Student: The target is a ComEC/Rec2 family competence protein from Bacilli.

Target sequence: MKTIDYLILTHFDKDHVGGADTVLNEVEVLHVITPNYESDRKEYKEYLEAVEAHEIFPIKLTNVFHFNLGSAEFTINPPLKDTYSGDNDYSLVMSVKHGKNSFLFAGDAEEERLTELIESGNLEHTFLKVPHHGRYNDKSSEFFNSIQPNYAVITSSDKHPEEKEVVDALKQLGTEIFVTRNGDIFISSDGESLRITQYQ

Starting nanobody, numbered sequentially: QVQLVESGGGLVQAGGTLKLSCAASGSISGIRKMAWYRQAPGKQRELVASIRGNGALYYADSVKGRFTISKDNAENTLYLRMNSLKPEDTAVYYCKADLSRELILKRYWGQGTQVTVSS

Folding the sequences together gives this model.
């Protein structure tokens, strides 16, 4: 039987929670980590049934959560407010540090959540997984400028490609950009150096 | 290998000016970013200013309008001109270079130069 240490749900929209019950039914999951809110979505209710059936008690974050896997240090930053106008701004934001290399995964965070992150400070990272599949908002440029990434990855499709404004903002910073619609992206770190390779 | 050597630090009174230099030598092709960082006692090292290969400039909010980063490509020297210095600018200043060659990122740091701003 395969075991996963952590299942992290960034937020509860259909595309993010919709497969969680399948994972819970097919794989042993030791810990489930979520933002501290409830959703009315069918997929969220299916997720709740699965966690009950497997007697899992999800950790609903209200404070920063830290854990290590090997030499990599993970920090999960929960949303700072009790309520937001949409599911995307409940996104958990994960920072991974491996020696000198740092990686920021911003979920689908939009204006409200990005504002919180900018104001928290200390956002410089080597690598950014761009939030919200490369959709642009009024905080995008300020957010990218706060991070100063060497590299950025955008998870996009040919049908729903990344927005030009996002690409332009990152190019203005001198960031090297990779998009998943151009092929699989592999990243390896030894703690001092970082290698990024894309296969088409 | 890239070697970075900082100079120009010292003691200065508040309101004064200093110019830091960072001479880069060795295999310097492929430098994508050069930056100044600083670290005050008991604090985390912070990014002060940077210049990227495409000319993009960055300044931390705490130094905007007071500090100017520049690079002399012929001499491979990075500068930080620091005007209107404040006691809170007291720190060790480090030069950093990021090389990206063949999609491999490597980082090089100088040894640092002390800047002390007295009241």
């Amino acid at each position: 039987m395969k075991t996963i240490d952590y299942l992290i749900l960034t937020h509860f929209d259909k595309d993010h929670v919709g497969g969680a019950d399948t994972v819970l039914n097919e794989v042993e999951v030791l810990h489930v980590i979520t933002p501290n809110y409830e959703s009315d979505r069918k997929e969220y209710k299916e997720y709740l049934e699965a966690v009950e059936a497997h007697e899992i008690f999800p950790i609903k974050l209200t404070n920063v959560f830290h854990f290590n896997l090997g030499s990599a240090e993970f920090t999960i930053n929960p949303p700072l407010k009790d309520t937001y106008s949409g599911d995307n701004d409940y996104s958990l934001v994960m920072s991974v540090k491996h020696g000198k290399n740092s990686f920021l995964f911003a979920g689908d965070a939009e204006e409200e959540r990005l504002t919180e992150l900018i104001e928290s400070g200390n956002l410089e990272h080597t690598f950014l997984k761009v939030p919200h599949h490369g959709r642009y908002n009024d905080k995008s440029s300020e957010f990218f400028n706060s991070i100063q990434p060497n590299y950025a990855v955008i998870t996009s499709s040919d049908k729903h490609p990344e927005e030009k404004e996002v690409v332009d903002a990152l190019k203005q910073l001198g960031t090297e950009i990779f998009v998943t619609r151009n092929g699989d992206i592999f990243i390896s770190s030894d703690g001092e150096s970082l290698r990024i390779t894309q296969y088409q | 290998q890239v070697q970075l050597v900082e100079s120009g630090g010292g003691l200065v009174q508040a309101g004064g000016t200093l110019k830091l230099s960072c001479a880069a030598s060795g295999s310097i092709s492929g430098i994508r970013k050069m930056a100044w960082y600083r670290q005050a006692p008991g604090k985390q090292r912070e990014l002060v200013a940077s210049i990227r290969g495409n000319g993009a400039l960055y300044y931390a909010d705490s130094v905007k309008g007071r500090f100017t980063i520049s690079k002399d490509n012929a001499e491979n020297t990075l500068y930080l001109r620091m005007n209107s210095l404040k006691p809170e600018d007291t720190a060790v200043y480090y030069c950093k270079a990021d090389l990206s060659r063949e999609l491999i990122l490597k980082r090089y740091w100088g040894q640092g130069t002390q800047v002390t701003v007295s009241s």

Tutor: Every structure and outcome here is a computed prediction, with no laboratory measurement behind it.

Student: What does N54G+A56H do in the nanobody's CDR2?

Tutor: It ranks far worse, and the model cannot place it reliably on the target. In the starting design, Asn54 hydrogen-bonds to the backbone of target Lys171, and Ala56 rests against target Leu173. Glycine cannot make that side-chain bond and histidine may be too bulky, but either could be responsible.

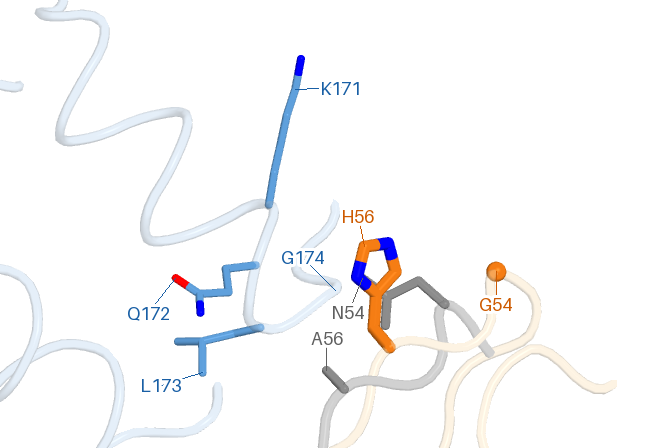
A56H+N54G near target Lys171, Gln172 and Leu173, with old side chains gray, new ones orange and target residues blue. Dashes in these pictures mark polar contacts in a single prediction; the description keeps to bonds found in a majority of the models.

Student: What about S100N+L105M in CDR3?

Tutor: This also ranks far worse, with no dependable binding geometry. Ser100 had a hydrogen bond to target Tyr151. Leu105 lay against target Asn150 and Tyr151 while pairing its backbone with target Leu194. Both replacements are longer and may fit poorly.

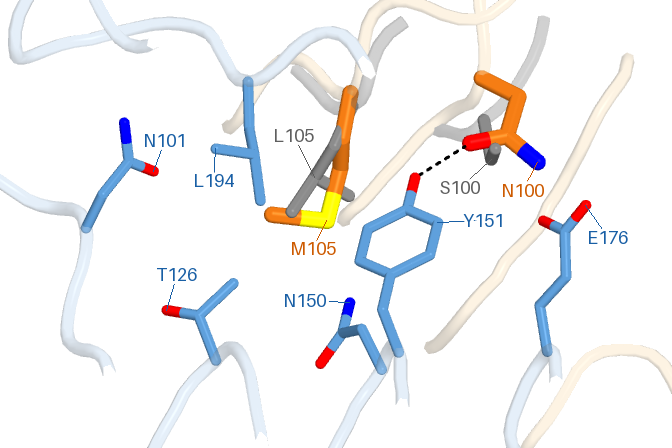
L105M+S100N near target Asn150, Tyr151, Glu176 and Leu194.

Student: And K33G+L105M?

Tutor: The ranking is far worse, and the placement uncertain. Glycine removes the salt bridge from Lys33, in CDR1, to target Glu124. Methionine at 105 is common to this variant and the previous one, which makes it suspect without isolating it.

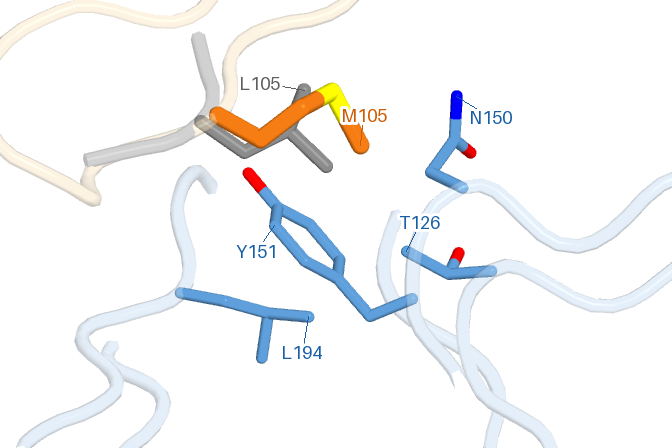
L105M near target Thr126, Asn150, Tyr151 and Leu194.

Student: How does I104E fare in CDR3?

Tutor: It ranks worse. Ile104 lies against target Arg195, whereas the glutamate contacts target Ser193 and hydrogen-bonds to it. The new polar bond apparently does not make up for the lost packing.

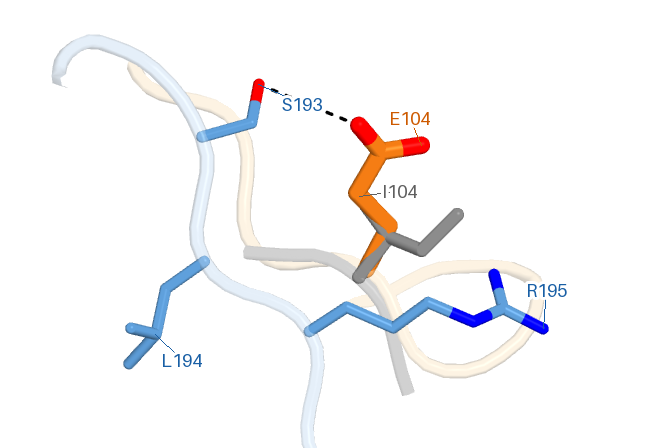
I104E near target Ser193, Leu194 and Arg195.

Student: What happens with D98N+L103F, both in CDR3?

Tutor: That pair ranks far worse and has no trustworthy pose. Asp98 had a hydrogen bond to target Asn150, and Leu103 a backbone bond to target Ile196. Losing the charge or adding a bulky ring could each be the cause.

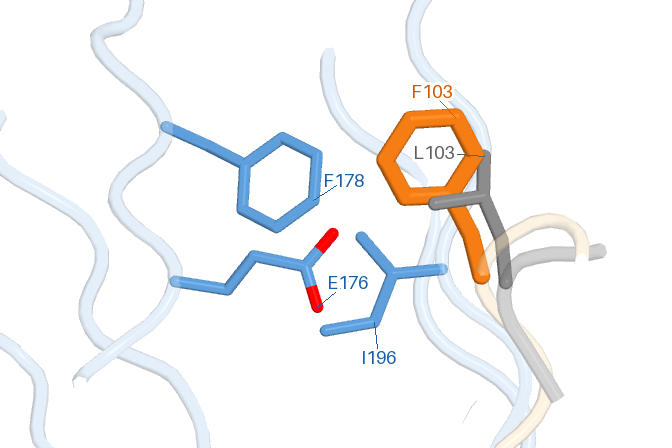
L103F near target Glu176, Phe178 and Ile196.

Student: And Y58G in CDR2?

Tutor: On its own it ranks far worse, leaving the model unsure where the nanobody sits. Tyr58 leans on target Gln148, and glycine removes that whole surface while loosening the backbone. A substantial side chain seems to matter here.

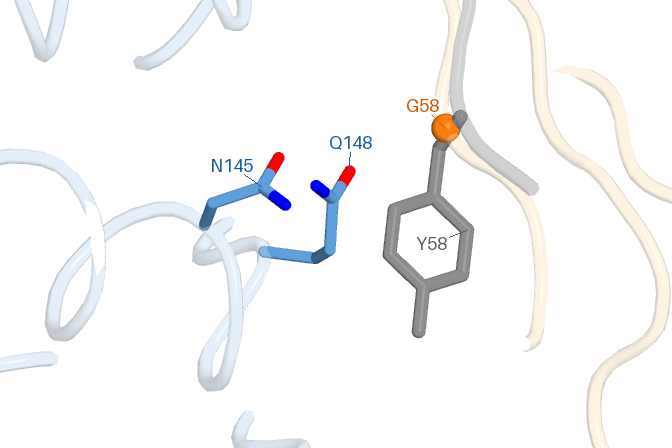
Y58G near target Asn145 and Gln148.

Student: What about L103G?

Tutor: It ranks better and becomes the current lead. Leucine and glycine make the same backbone hydrogen bond to target Ile196, so the contacts do not explain the gain. Perhaps glycine lets CDR3 bend more comfortably.

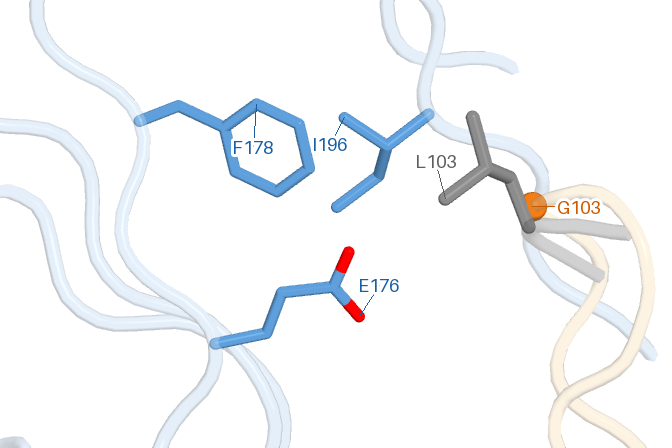
L103G near target Glu176, Phe178 and Ile196.

Student: What does N54W+Y58R do on that background?

Tutor: It ranks worse than the current lead. Trp54 only grazes target Lys171 and Gln172, without the asparagine's hydrogen bond. Arg58 keeps the contact with target Gln148 and adds a salt bridge to target Glu124, but the nanobody's framework Tyr37 loses its hydrogen bond to that glutamate, and Leu47 its packing there. Even with further gains by the nanobody's Arg52 and Ser100, the exchange looks unfavorable.

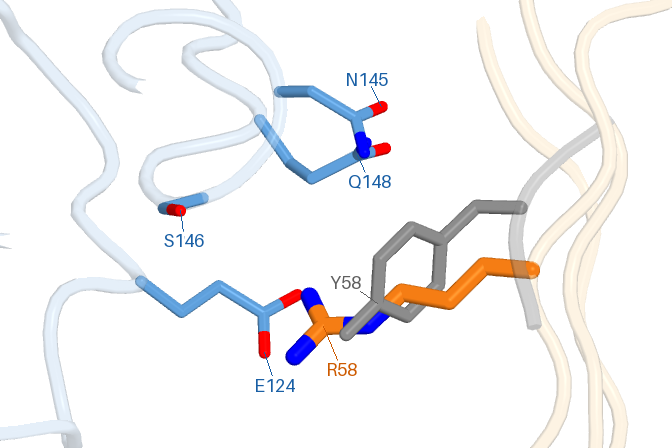
Y58R near target Glu124, Asn145, Ser146 and Gln148.

Student: And I104E, now with Gly103 beside it?

Tutor: Again it ranks worse. This time the glutamate stays against target Arg195 and forms a salt bridge with it. An exposed charge pair may barely repay the cost of shedding water, while isoleucine's branched, nonpolar shape may suit both the arginine's stem and an extended backbone.

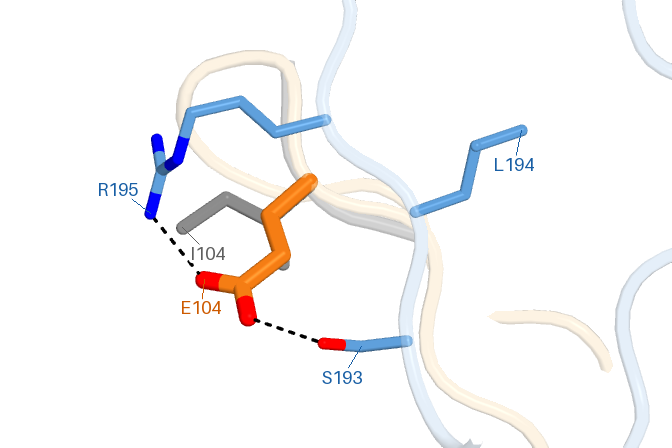
I104E near target Ser193, Leu194 and Arg195.

Student: How about A56S?

Tutor: The variant ranks worse. Serine keeps alanine's contact with target Leu173 and adds a hydrogen bond to the backbone of target Gln172, while the nanobody's Tyr37 and Arg52 gain packing. Those contacts do not account for the drop, though a hydroxyl may be less welcome than a plain methyl beside leucine.

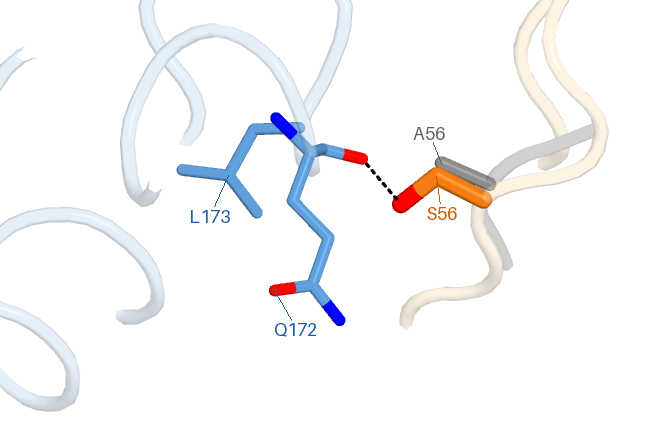
A56S near target Gln172 and Leu173.

Student: What comes of L105S?

Tutor: It ranks far worse, with no convincing arrangement of the complex. Serine is too small and polar to replace leucine's packing against target Asn150 and Tyr151. That packing probably also steadies the backbone pairing with target Leu194.

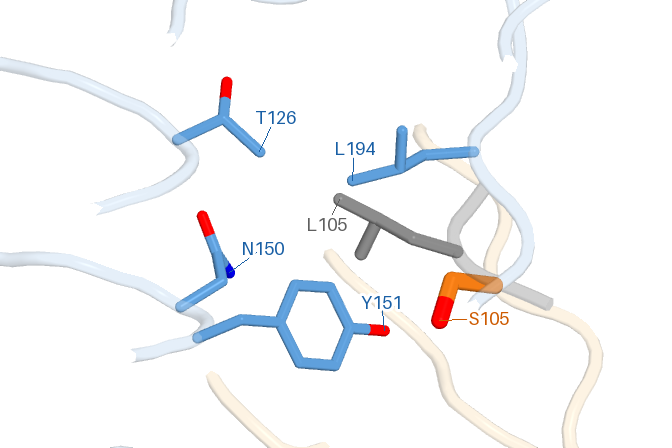
L105S laid onto the earlier design's pose, near target Thr126, Asn150, Tyr151 and Leu194.

Student: And N54K+R107T, spanning CDR2 and CDR3?

Tutor: Together they rank worse. Lys54 finds no lasting partner in place of the bond to target Lys171. Arg107 had hydrogen bonds to target Asn101 and Thr126 and to the backbones of Lys100 and Glu192; the shorter threonine holds only Lys100, through packing and its own backbone. Some contacts appear elsewhere, but the nanobody's Ala56 and Gly103 lose theirs, and the blame cannot be divided.

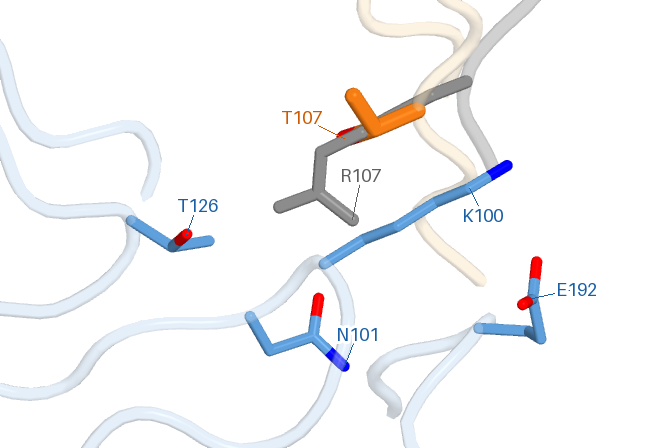
R107T near target Lys100, Asn101, Thr126 and Glu192.

Student: What about Y58F+S100V?

Tutor: This ranks better, so both mutations join L103G in the current lead. Phe58 still lies against target Gln148, suggesting that the ring matters more than the hydroxyl. Val100 gives up serine's hydrogen bond and merely brushes target Tyr151. The nanobody's Gly103 loses its backbone bond to target Ile196, while its Glu102 gains one to target Arg195 and its Tyr37 settles against target Glu124. Neither mutation can take the credit alone.

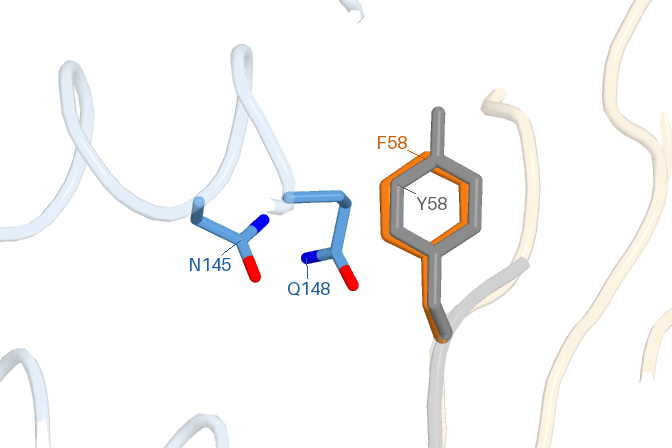
Y58F near target Asn145 and Gln148.

Student: How does R107H do?

Tutor: It ranks better and is carried into the current lead. Histidine keeps arginine's packing against target Lys100 and the hydrogen bonds to that residue's backbone and to target Asn101, losing the one to target Thr126. A less flexible, mostly neutral side chain may sit more easily beside a positive lysine.

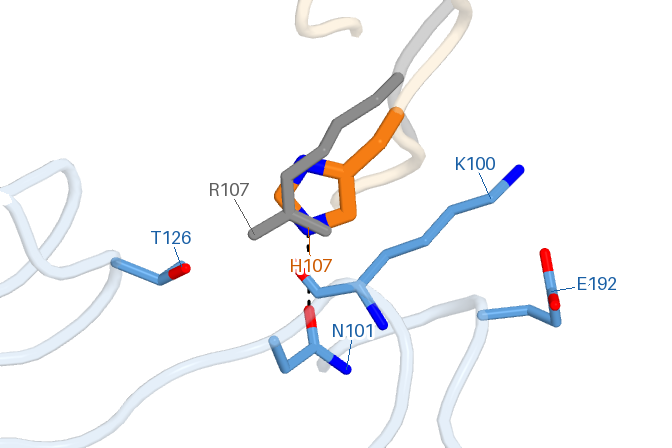
R107H near target Lys100, Asn101, Thr126 and Glu192.

Student: And R52S+L105N?

Tutor: That variant ranks far worse, and no reliable pose emerges. Arg52, in CDR2, had reached the backbone of target Gln148 and Pro149 with hydrogen bonds that serine is probably too short to make. Asn105 puts a polar amide where leucine nestled against target Asn150, Tyr151 and Leu194. The leucine's loss fits the L105S result, but the arginine's share is unknown.

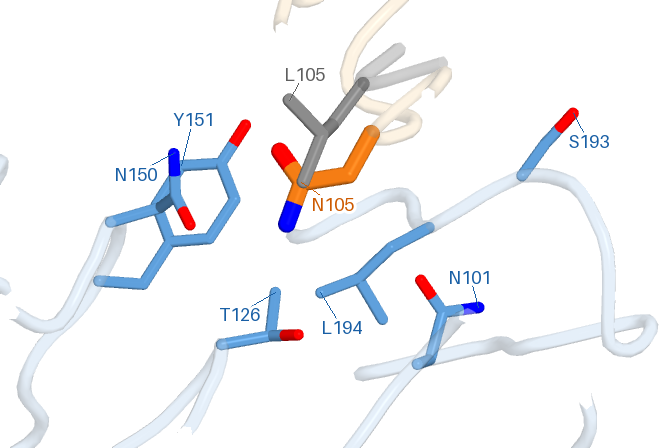
L105N laid onto the earlier design's pose, near target Asn150, Tyr151 and Leu194.

Student: What does H107I give?

Tutor: A far worse ranking. Isoleucine still touches target Lys100 and bonds to it through its own backbone, but it cannot make histidine's side-chain bonds, including the one to target Asn101. The salt bridge to target Glu124 also passes from the nanobody's Lys33 to its Lys96, and its Ala56 leaves target Leu173. Position 107 seems to need a hydrogen-bonding group with enough reach.

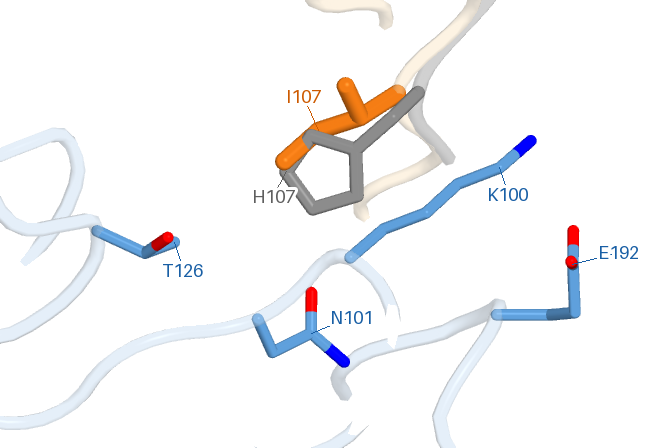
H107I near target Lys100, Asn101, Thr126 and Glu192.

Student: What about N54S+D98E?

Tutor: It ranks far worse, conservative as both mutations look. Ser54 loses the bond to target Lys171, and the nanobody's Ala56 slips off target Leu173. Glu98 still bonds to target Asn150, but its extra length brings a negative charge close to target Glu124. Lost anchoring and repulsion may both contribute.

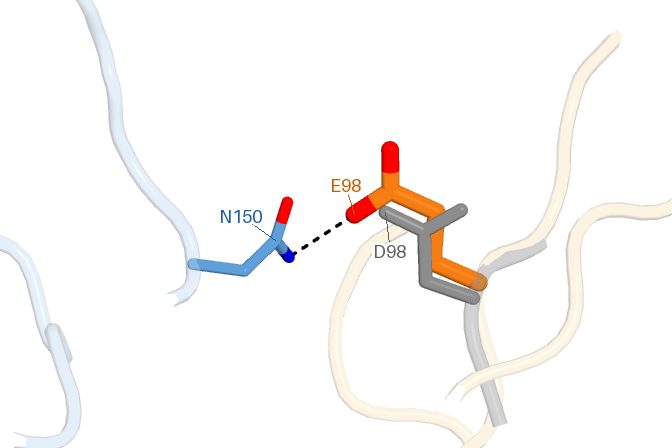
D98E near target Asn150.

Student: And D98S+H107G?

Tutor: This ranks far worse, with the nanobody's position left unresolved. Serine may fall short of target Asn150, which Asp98 reached, and glycine has no side chain to engage target Lys100 and Asn101. Their effects cannot be separated.

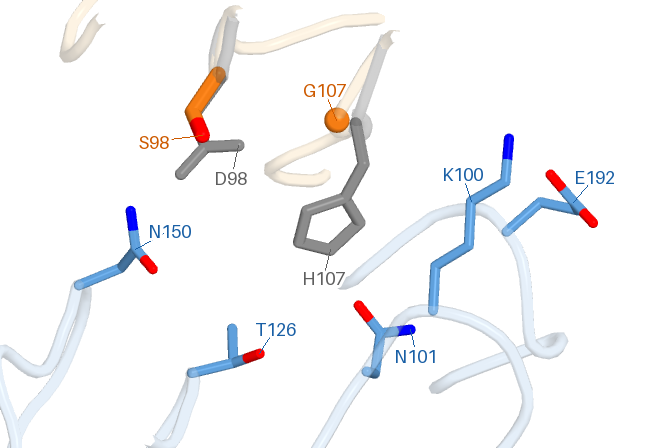
H107G+D98S laid onto the earlier design's pose, near target Lys100, Asn101 and Asn150.

Student: Which design comes out best overall?

Tutor: The one carrying Y58F+S100V+L103G+R107H. It ranks far better than the start, and its interface is predicted with confidence.

Final sequence: QVQLVESGGGLVQAGGTLKLSCAASGSISGIRKMAWYRQAPGKQRELVASIRGNGALFYADSVKGRFTISKDNAENTLYLRMNSLKPEDTAVYYCKADLVREGILKHYWGQGTQVTVSS

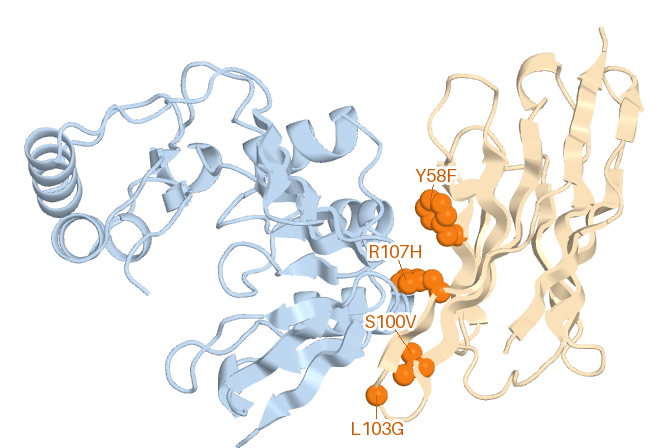
The whole final complex, with the target pale blue, the nanobody pale orange and side chains that differ from the start as orange spheres.

Student: So what does this target want from a binder?

Tutor: In CDR3, the predictions favor leucine at 105, set against target Asn150, Tyr151 and Leu194, with nonpolar Ile104 along target Arg195. They favor glycine over leucine at 103, and histidine at 107 to engage target Lys100 and Asn101. Valine is accepted at 100, at least alongside Phe58.

In CDR2, they favor an aromatic ring at 58 against target Asn145 and Gln148, and a small nonpolar residue at 56 beside target Leu173. The best design also keeps Arg52 and Asn54 bonded to the target's backbone, Asp98 bonded to target Asn150, and Lys33, Tyr37 and Leu47 around target Glu124. The support for these is less direct, since they change only in pairs or not at all.

The predictions argue against stripping the side chain from 58, putting a small polar residue at 105 or glutamate at 104, and losing the hydrogen-bonding group at 107. An added hydrogen bond or salt bridge is no guarantee of a better ranking, as A56S and I104E show.